The target is a HicB family toxin-antitoxin system antitoxin from a Chloroflexota bacterium.

Target sequence: MMSDKKDLDFYMNLAYKAEMTPEEDGSGFNGEISLLKGCMAFGETIEDAYQSLIEIKRAWFEIALQRGWEIPVPSVEEVKTYSGKFNVRLPRYLHRELVEFAEREGTSLNQLVVALLAKGTGQSWPLETVVSSPSHQPS

Starting nanobody, numbered sequentially: QVQLQESGGGLVQAGGSLRLSCVASGRIPGIPFAVWFRQAPGKERKFVAAILESGTAYAESVKGRFTISRDNAKNTVHLQMNSLKPEDTAVYYCHSTDLEENTAYWGKGTQVTVSS

Modelled complex:
Amino acid sequence: MMSDKKDLDFYMNLAYKAEMTPEEDGSGFNGEISLLKGCMAFGETIEDAYQSLIEIKRAWFEIALQRGWEIPVPSVEEVKTYSGKFNVRLPRYLHRELVEFAEREGTSLNQLVVALLAKGTGQSWPLETVVSSPSHQPS
Amino acid sequence: QVQLQESGGGLVQAGGSLRLSCVASGRIPGIPFAVWFRQAPGKERKFVAAILESGTAYAESVKGRFTISRDNAKNTVHLQMNSLKPEDTAVYYCHSTDLEENTAYWGKGTQVTVSS
């Protein structure tokens, strides 16, 4: 595993929960990442508070890494990252049927499987073209 | 109540130096996490340097030129700014957290102007 090292990019890509709390006097917002002690920021708008919080988070990690401190991470249950890749084992006949279906539809096996999985989960996925079909775009 | 006050700003020629101070008043037993930000006119506030206990971090644009330090006996954080450039011109803000009140404080800012 060549990139097993936990560096700045590793921690910045984890889904730390950021909480934004309006101040009672209406002056702005307090942002906090409570898992990282002292990682807080104030801003007059939510966006200002969030941008400052991200810079403070980056500094927090840089210092912790330089000092070799143990960095708290979100629990695996709370941090769910999905690559969009997984492996399945299929009966041989089903594998053949999917390949043949993709050829008839003029699409890749991968795009066909994505469309069928989306349909099965109650979503819609067009199968009409192969060329650079975008993924489903939930809002 | 914690109050933060910056000082040490002013007008300096390029290549010169300034030392900023941020003094915390009130009953904070040290400043656990202090951060300097700066804001140029019409721009967003940007990170400059941070100190957490004895660890430090710097924006890439100031590494090697600026040094952040802390004097806990005086409840003071310093930013030593050397080799100043016109692009360092900004209002500099000190930021600190108060873990007991679960909030953060900003100072009022101090103007730094670097003439070419």

All structures and binding effects here are computed, not measured.

## Mutant 1

Problem: The starting binder is the first parent. Its Ser54 (CDR2) grazes target Arg67, and Ala104 (CDR3) rests against target Met40 and Ala41. Is S54F/A104S likely to make it stickier?

Solution: No, likely far less sticky, with no reliable pose. The added bulk or the new hydroxyl could be responsible.

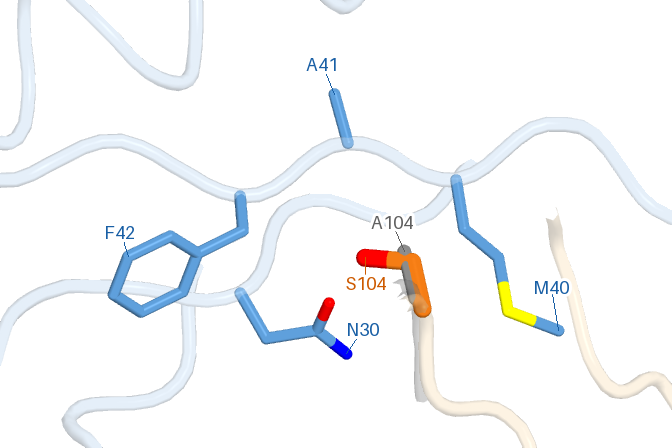
A104S overlaid on the parent's pose near Met40 and Ala41, with the old side chain gray, the new orange and target residues blue. Only one of the repeated predictions is pictured each time, with dashes for its possible hydrogen bonds; the text follows the consensus of the predictions, so the two can differ.

## Mutant 2

Problem: If S54N, beside target Arg67, were the only difference from the parent, would binding remain the same?

Solution: No, it is predicted to increase, making this the new parent. Asn54 still only brushes Arg67, so the contacts leave the gain unexplained.

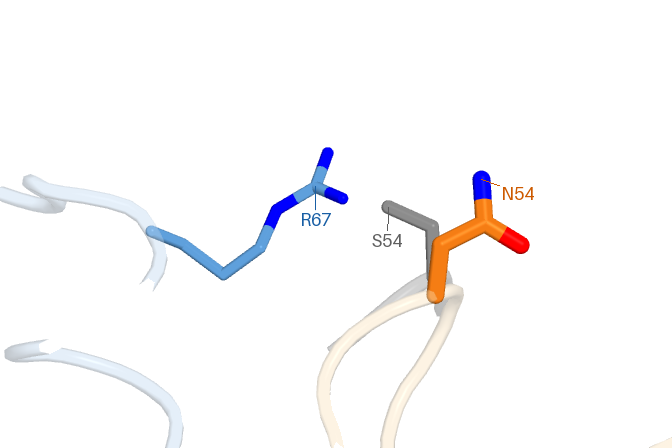
S54N beside target Arg67.

## Mutant 3

Problem: Binder Phe33 (CDR1) lies against target Ile56 and Trp60. After F33R, how well does this binder bind?

Solution: Probably far less well, and no convincing pose emerges. A charge likely suits this greasy patch poorly.

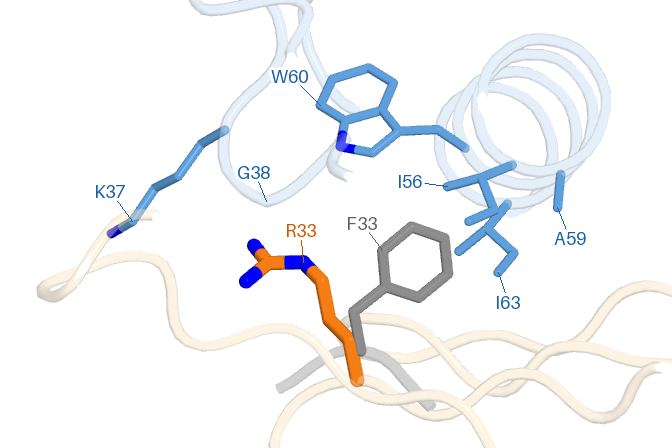
F33R overlaid on the parent's pose near Ile56 and Trp60.

## Mutant 4

Problem: Binder Phe33 meets target Ile56 and Trp60, while Leu99 (CDR3) meets target Lys37 and Gly38. True or false: with F33W/L99Y, binding falls below the parent's.

Solution: True, it is predicted to fall. Trp33 adds Ala59, Ile63 and a hydrogen bond to Gly38's backbone, while Tyr99 loses Lys37. The larger tryptophan may fit awkwardly, but neither change is isolated.

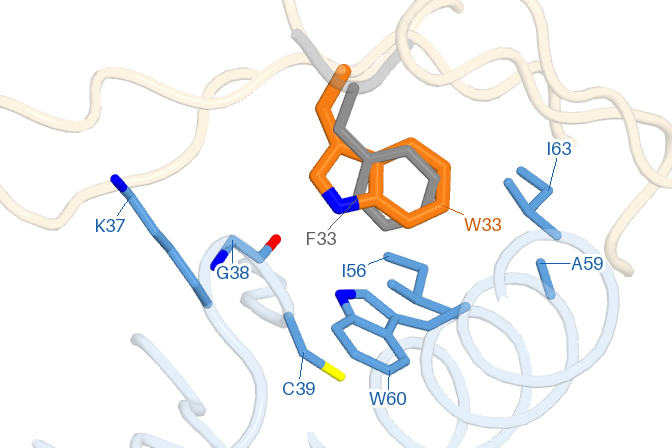
F33W among target Gly38, Ile56 and Trp60.

## Mutant 5

Problem: In CDR2, Ala50 skims target Ala59 and Ile63, and Glu53 leans on target Trp69. Would A50M/E53A hurt sticking?

Solution: Yes, it is predicted to hurt badly, leaving no dependable pose. Methionine may crowd the helix, or alanine may forfeit the Trp69 contact.

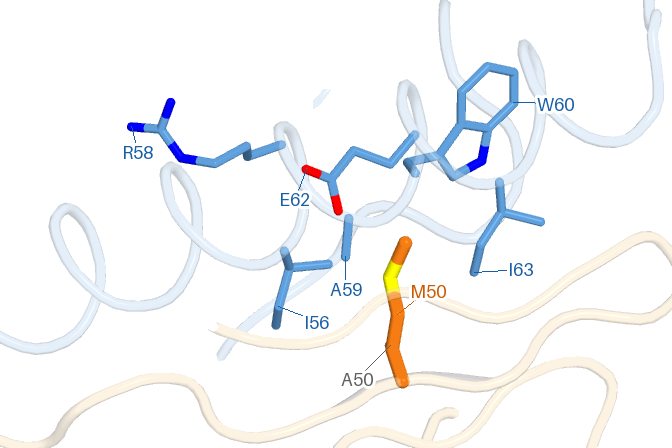
A50M overlaid on the parent's pose near Ala59 and Ile63.

## Mutant 6

Problem: Thr97 (CDR3) touches target Gly38 and Met40, hydrogen-bonding to Gly38's backbone. Evaluate T97I: better binder, worse binder, or equivalent?

Solution: A much worse binder in the model, without a trustworthy pose. Isoleucine may be too large for this spot.

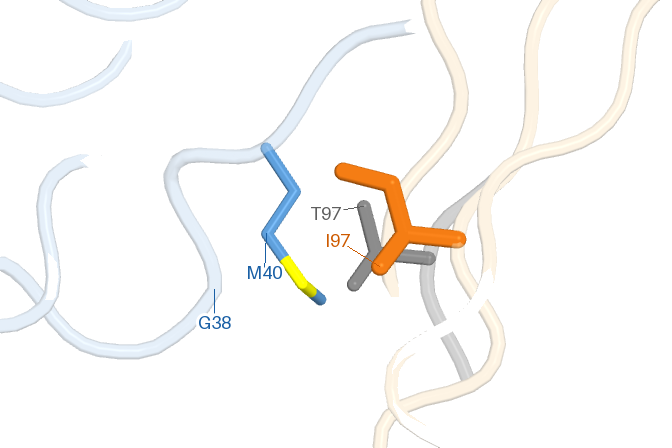
T97I beside target Gly38 and Met40.

## Mutant 7

Problem: Leu52 (CDR2) nestles among target Trp60, Ile63 and Trp69. Is L52W likely to make the binder stickier?

Solution: No, likely far less sticky, and its placement is uncertain. Tryptophan probably overfills this hydrophobic nook.

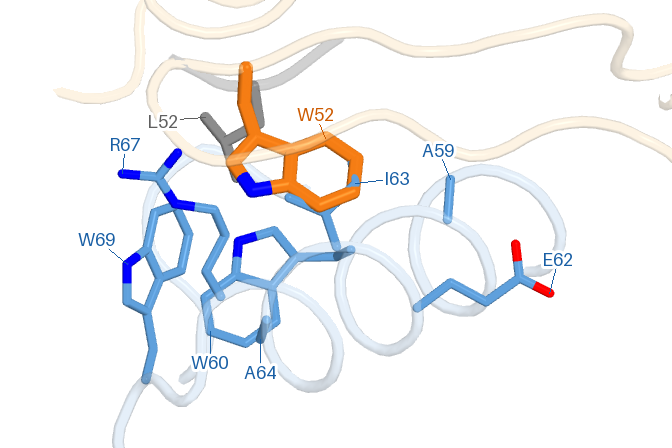
L52W overlaid on the parent's pose near Trp60, Ile63 and Trp69.

## Mutant 8

Problem: Binder Leu52 contacts target Trp60, Ile63 and Trp69, and Glu53 also touches Trp69. With L52F/E53M, would binding remain the same?

Solution: No, a sharp decrease is expected. Phe52 loses Trp60, Met53 scarcely reaches Trp69, and binder Thr56 loses its backbone hydrogen bond to target Gln66. The ring may unseat the loop, though either change could contribute.

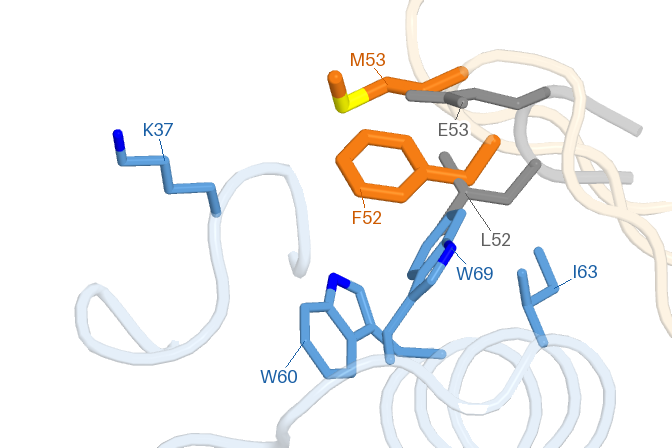
L52F/E53M near target Trp60, Ile63 and Trp69.

## Mutant 9

Problem: Binder Phe33 covers target Ile56 and Trp60. His95 (CDR3) touches Ile56 and hydrogen-bonds to target Met40's backbone. After F33Y/H95M, how well does this binder bind?

Solution: Probably far less well, with no credible pose. Methionine cannot replace histidine's hydrogen bond, and tyrosine's hydroxyl may also interfere.

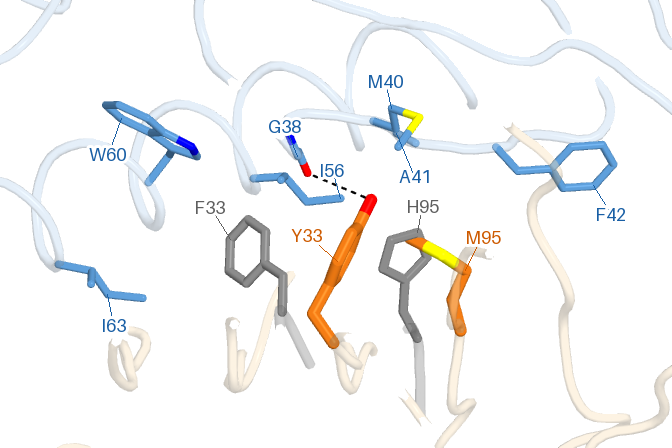
F33Y/H95M near target Met40, Ile56 and Trp60.

## Mutant 10

Problem: In CDR3, Leu99 rests on target Lys37 and Gly38, and Thr103 grazes target Met40. True or false: with L99Y/T103K, binding falls below the parent's.

Solution: False; predicted binding improves, and this becomes the parent. Tyr99 keeps both contacts, Lys103 forms a salt bridge with target Glu23, and the backbones of binder Asn102 and Ala104 now hydrogen-bond to target Asn30. The charge pairing plausibly helps, though the changes share the credit.

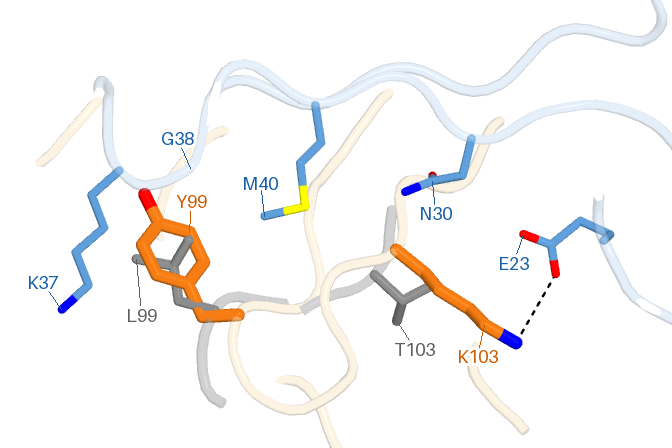
L99Y/T103K near target Glu23, Lys37 and Gly38.

## Mutant 11

Problem: Binder Phe33 sits against target Gly38, Ile56 and Trp60, while Gly55 (CDR2) skims target Ile63 and Arg67. Would F33Y/G55D hurt sticking?

Solution: Yes, severely, by prediction. Tyr33 hydrogen-bonds to the backbones of Ile56 and Trp60, and Asp55 bonds with Arg67 and Trp69, but binder Thr56 loses target Gln66. Burying a hydroxyl or giving up glycine's flexibility may outweigh the new bonds.

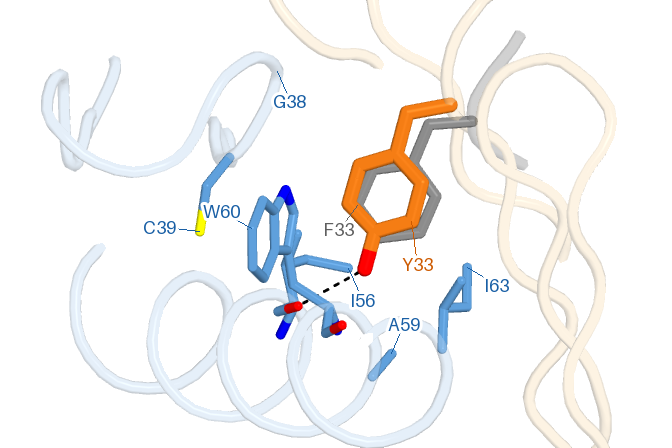
F33Y near target Gly38, Ile56 and Trp60.

## Mutant 12

Problem: Binder Ala104 touches target Met40 and Ala41, and its backbone hydrogen-bonds to target Asn30. Evaluate A104P: better, worse, or equivalent?

Solution: Worse, as modelled. Pro104 keeps the packing, but both it and binder Asn102 lose their bonds to Asn30. Proline's missing backbone NH is a likely cause, and new contacts elsewhere apparently fail to compensate.

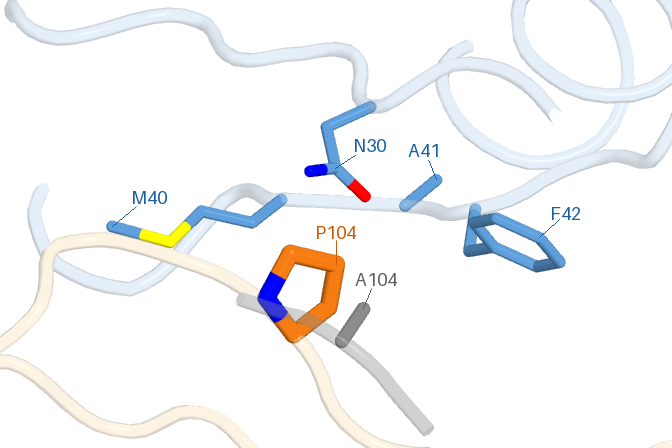
A104P near target Asn30, Met40 and Ala41.

## Mutant 13

Problem: Binder Asn54 lightly touches target Arg67. Is N54D likely to make the binder stickier?

Solution: No, likely unchanged, so Asn54 stays. Asp54 forms a salt bridge with Arg67, perhaps only repaying the cost of shedding water.

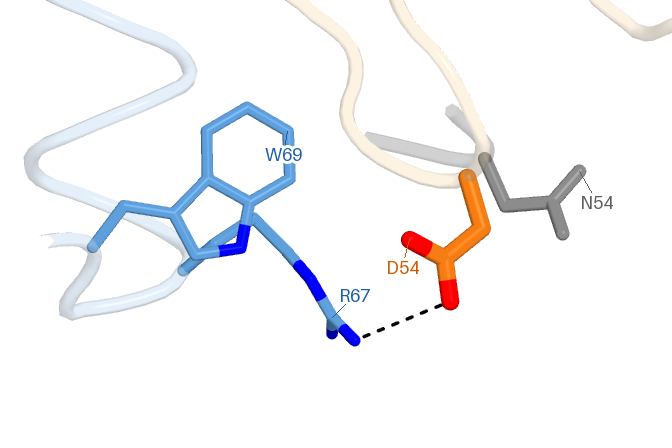
N54D near target Arg67 and Trp69.

## Mutant 14

Problem: Binder Leu52 fits between target Trp60, Ile63 and Trp69. If L52Y were the only difference, would binding remain the same?

Solution: No, the model predicts a steep drop. Tyr52 hydrogen-bonds to Arg67 but leaves Trp60 and Ile63, and binder Phe33 loses Gly38 and Ile56. The ring seems to push the binder out of position.

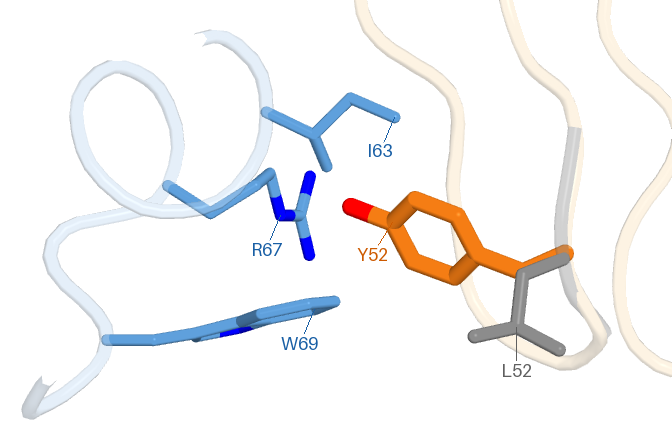
L52Y near Ile63, Arg67 and Trp69, with the parent overlaid on the mutant's pose.

## Mutant 15

Problem: Binder Thr97 and Asn102 both touch target Met40, and Asn102's backbone bonds to target Asn30. After T97V/N102R, how well does this binder bind?

Solution: Probably better, and it becomes the parent. Those contacts persist, and Arg102 adds a salt bridge to target Glu32, which may explain the pair's gain. Valine, unlike isoleucine, roughly matches threonine's size.

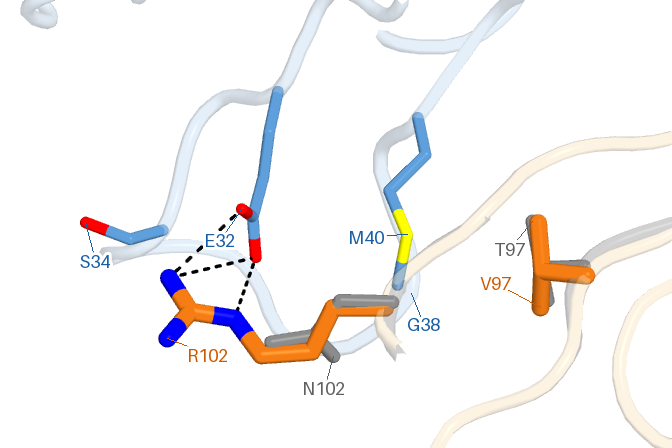
T97V/N102R near target Glu32 and Met40.

## Mutant 16

Problem: Glu101 (CDR3) has no lasting target contact, while binder Ala104 engages target Asn30, Met40 and Ala41. True or false: with E101L/A104P, binding falls below the parent's.

Solution: False; it is predicted to bind about as well, and the parent stays. Leu101 makes no steady contact either. Pro104 now also packs against Asn30 and Phe42, perhaps offsetting the lost backbone bonds from binder positions 102 and 104.

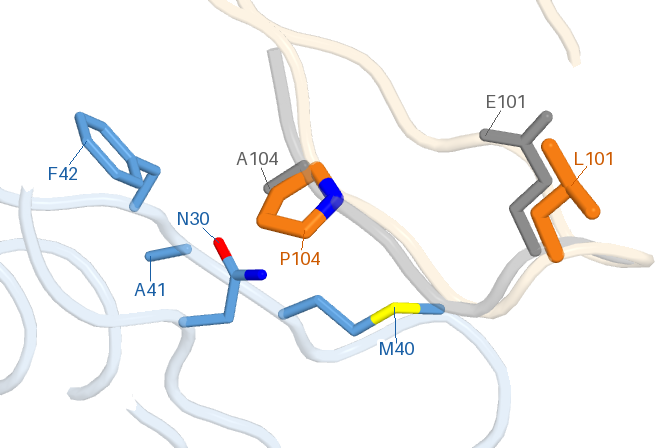
A104P/E101L near target Asn30, Met40 and Phe42.

## Mutant 17

Problem: Ile31 (CDR1) has no persistent target contact, and binder Ala104 again meets target Asn30, Met40 and Ala41. Would I31L/A104P hurt sticking?

Solution: No, likely no real effect, and neither change is kept. Leu31 finds no stable partner, and Pro104 again trades hydrogen bonds for packing.

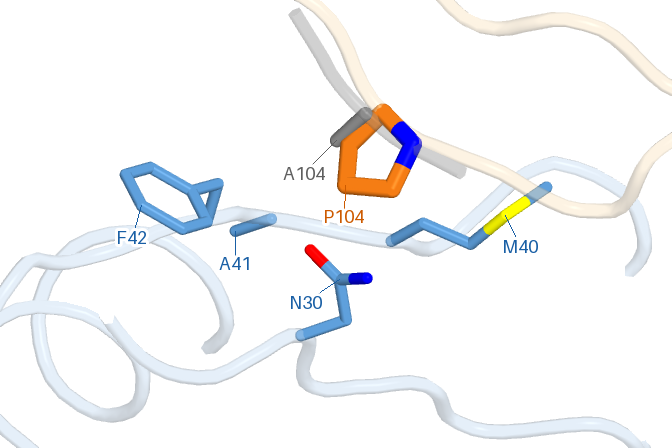
A104P near target Asn30, Met40 and Phe42.

## What the target wants

The best design is mutant 15, carrying S54N/T97V/L99Y/N102R/T103K. It has a confidently modelled interface and is predicted to bind far better than the starting nanobody.

Final sequence: QVQLQESGGGLVQAGGSLRLSCVASGRIPGIPFAVWFRQAPGKERKFVAAILENGTAYAESVKGRFTISRDNAKNTVHLQMNSLKPEDTAVYYCHSVDYEERKAYWGKGTQVTVSS

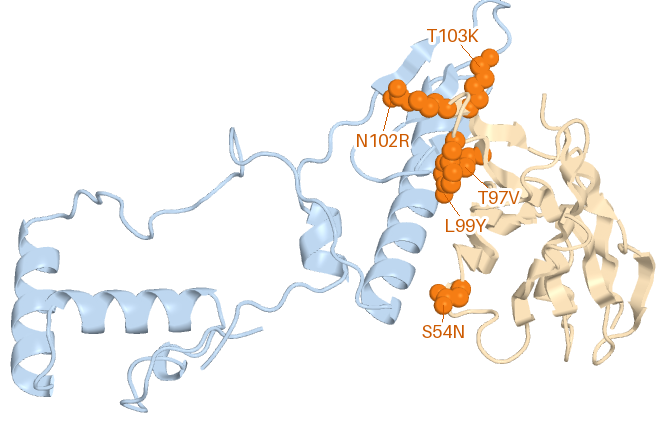
The final complex, target pale blue and binder pale orange, with changed side chains as orange spheres.

The predictions favor a snug hydrophobic core, with binder Phe33 on target Ile56 and Trp60, and binder Leu52 among target Trp60, Ile63 and Trp69. The binder's Phe37, Phe47 and Ala57 cover more of the same helix, while its His95 and Trp106 hydrogen-bond to the backbones of target Met40 and Phe42.

In CDR3, they favor a compact residue at 97 and positive side chains at 102 and 103, facing target Glu32 and Glu23. Tyrosine is accepted at 99, and alanine at 104 preserves the backbone bonds to target Asn30. In CDR2, asparagine or aspartate suits position 54.

They disfavor aromatic rings at binder position 52, isoleucine at 97 and arginine at 33, and every pair that put tyrosine or tryptophan at 33 also fared worse. Proline at 104 at best breaks even, and new polar bonds offer little when existing contacts are lost to make them.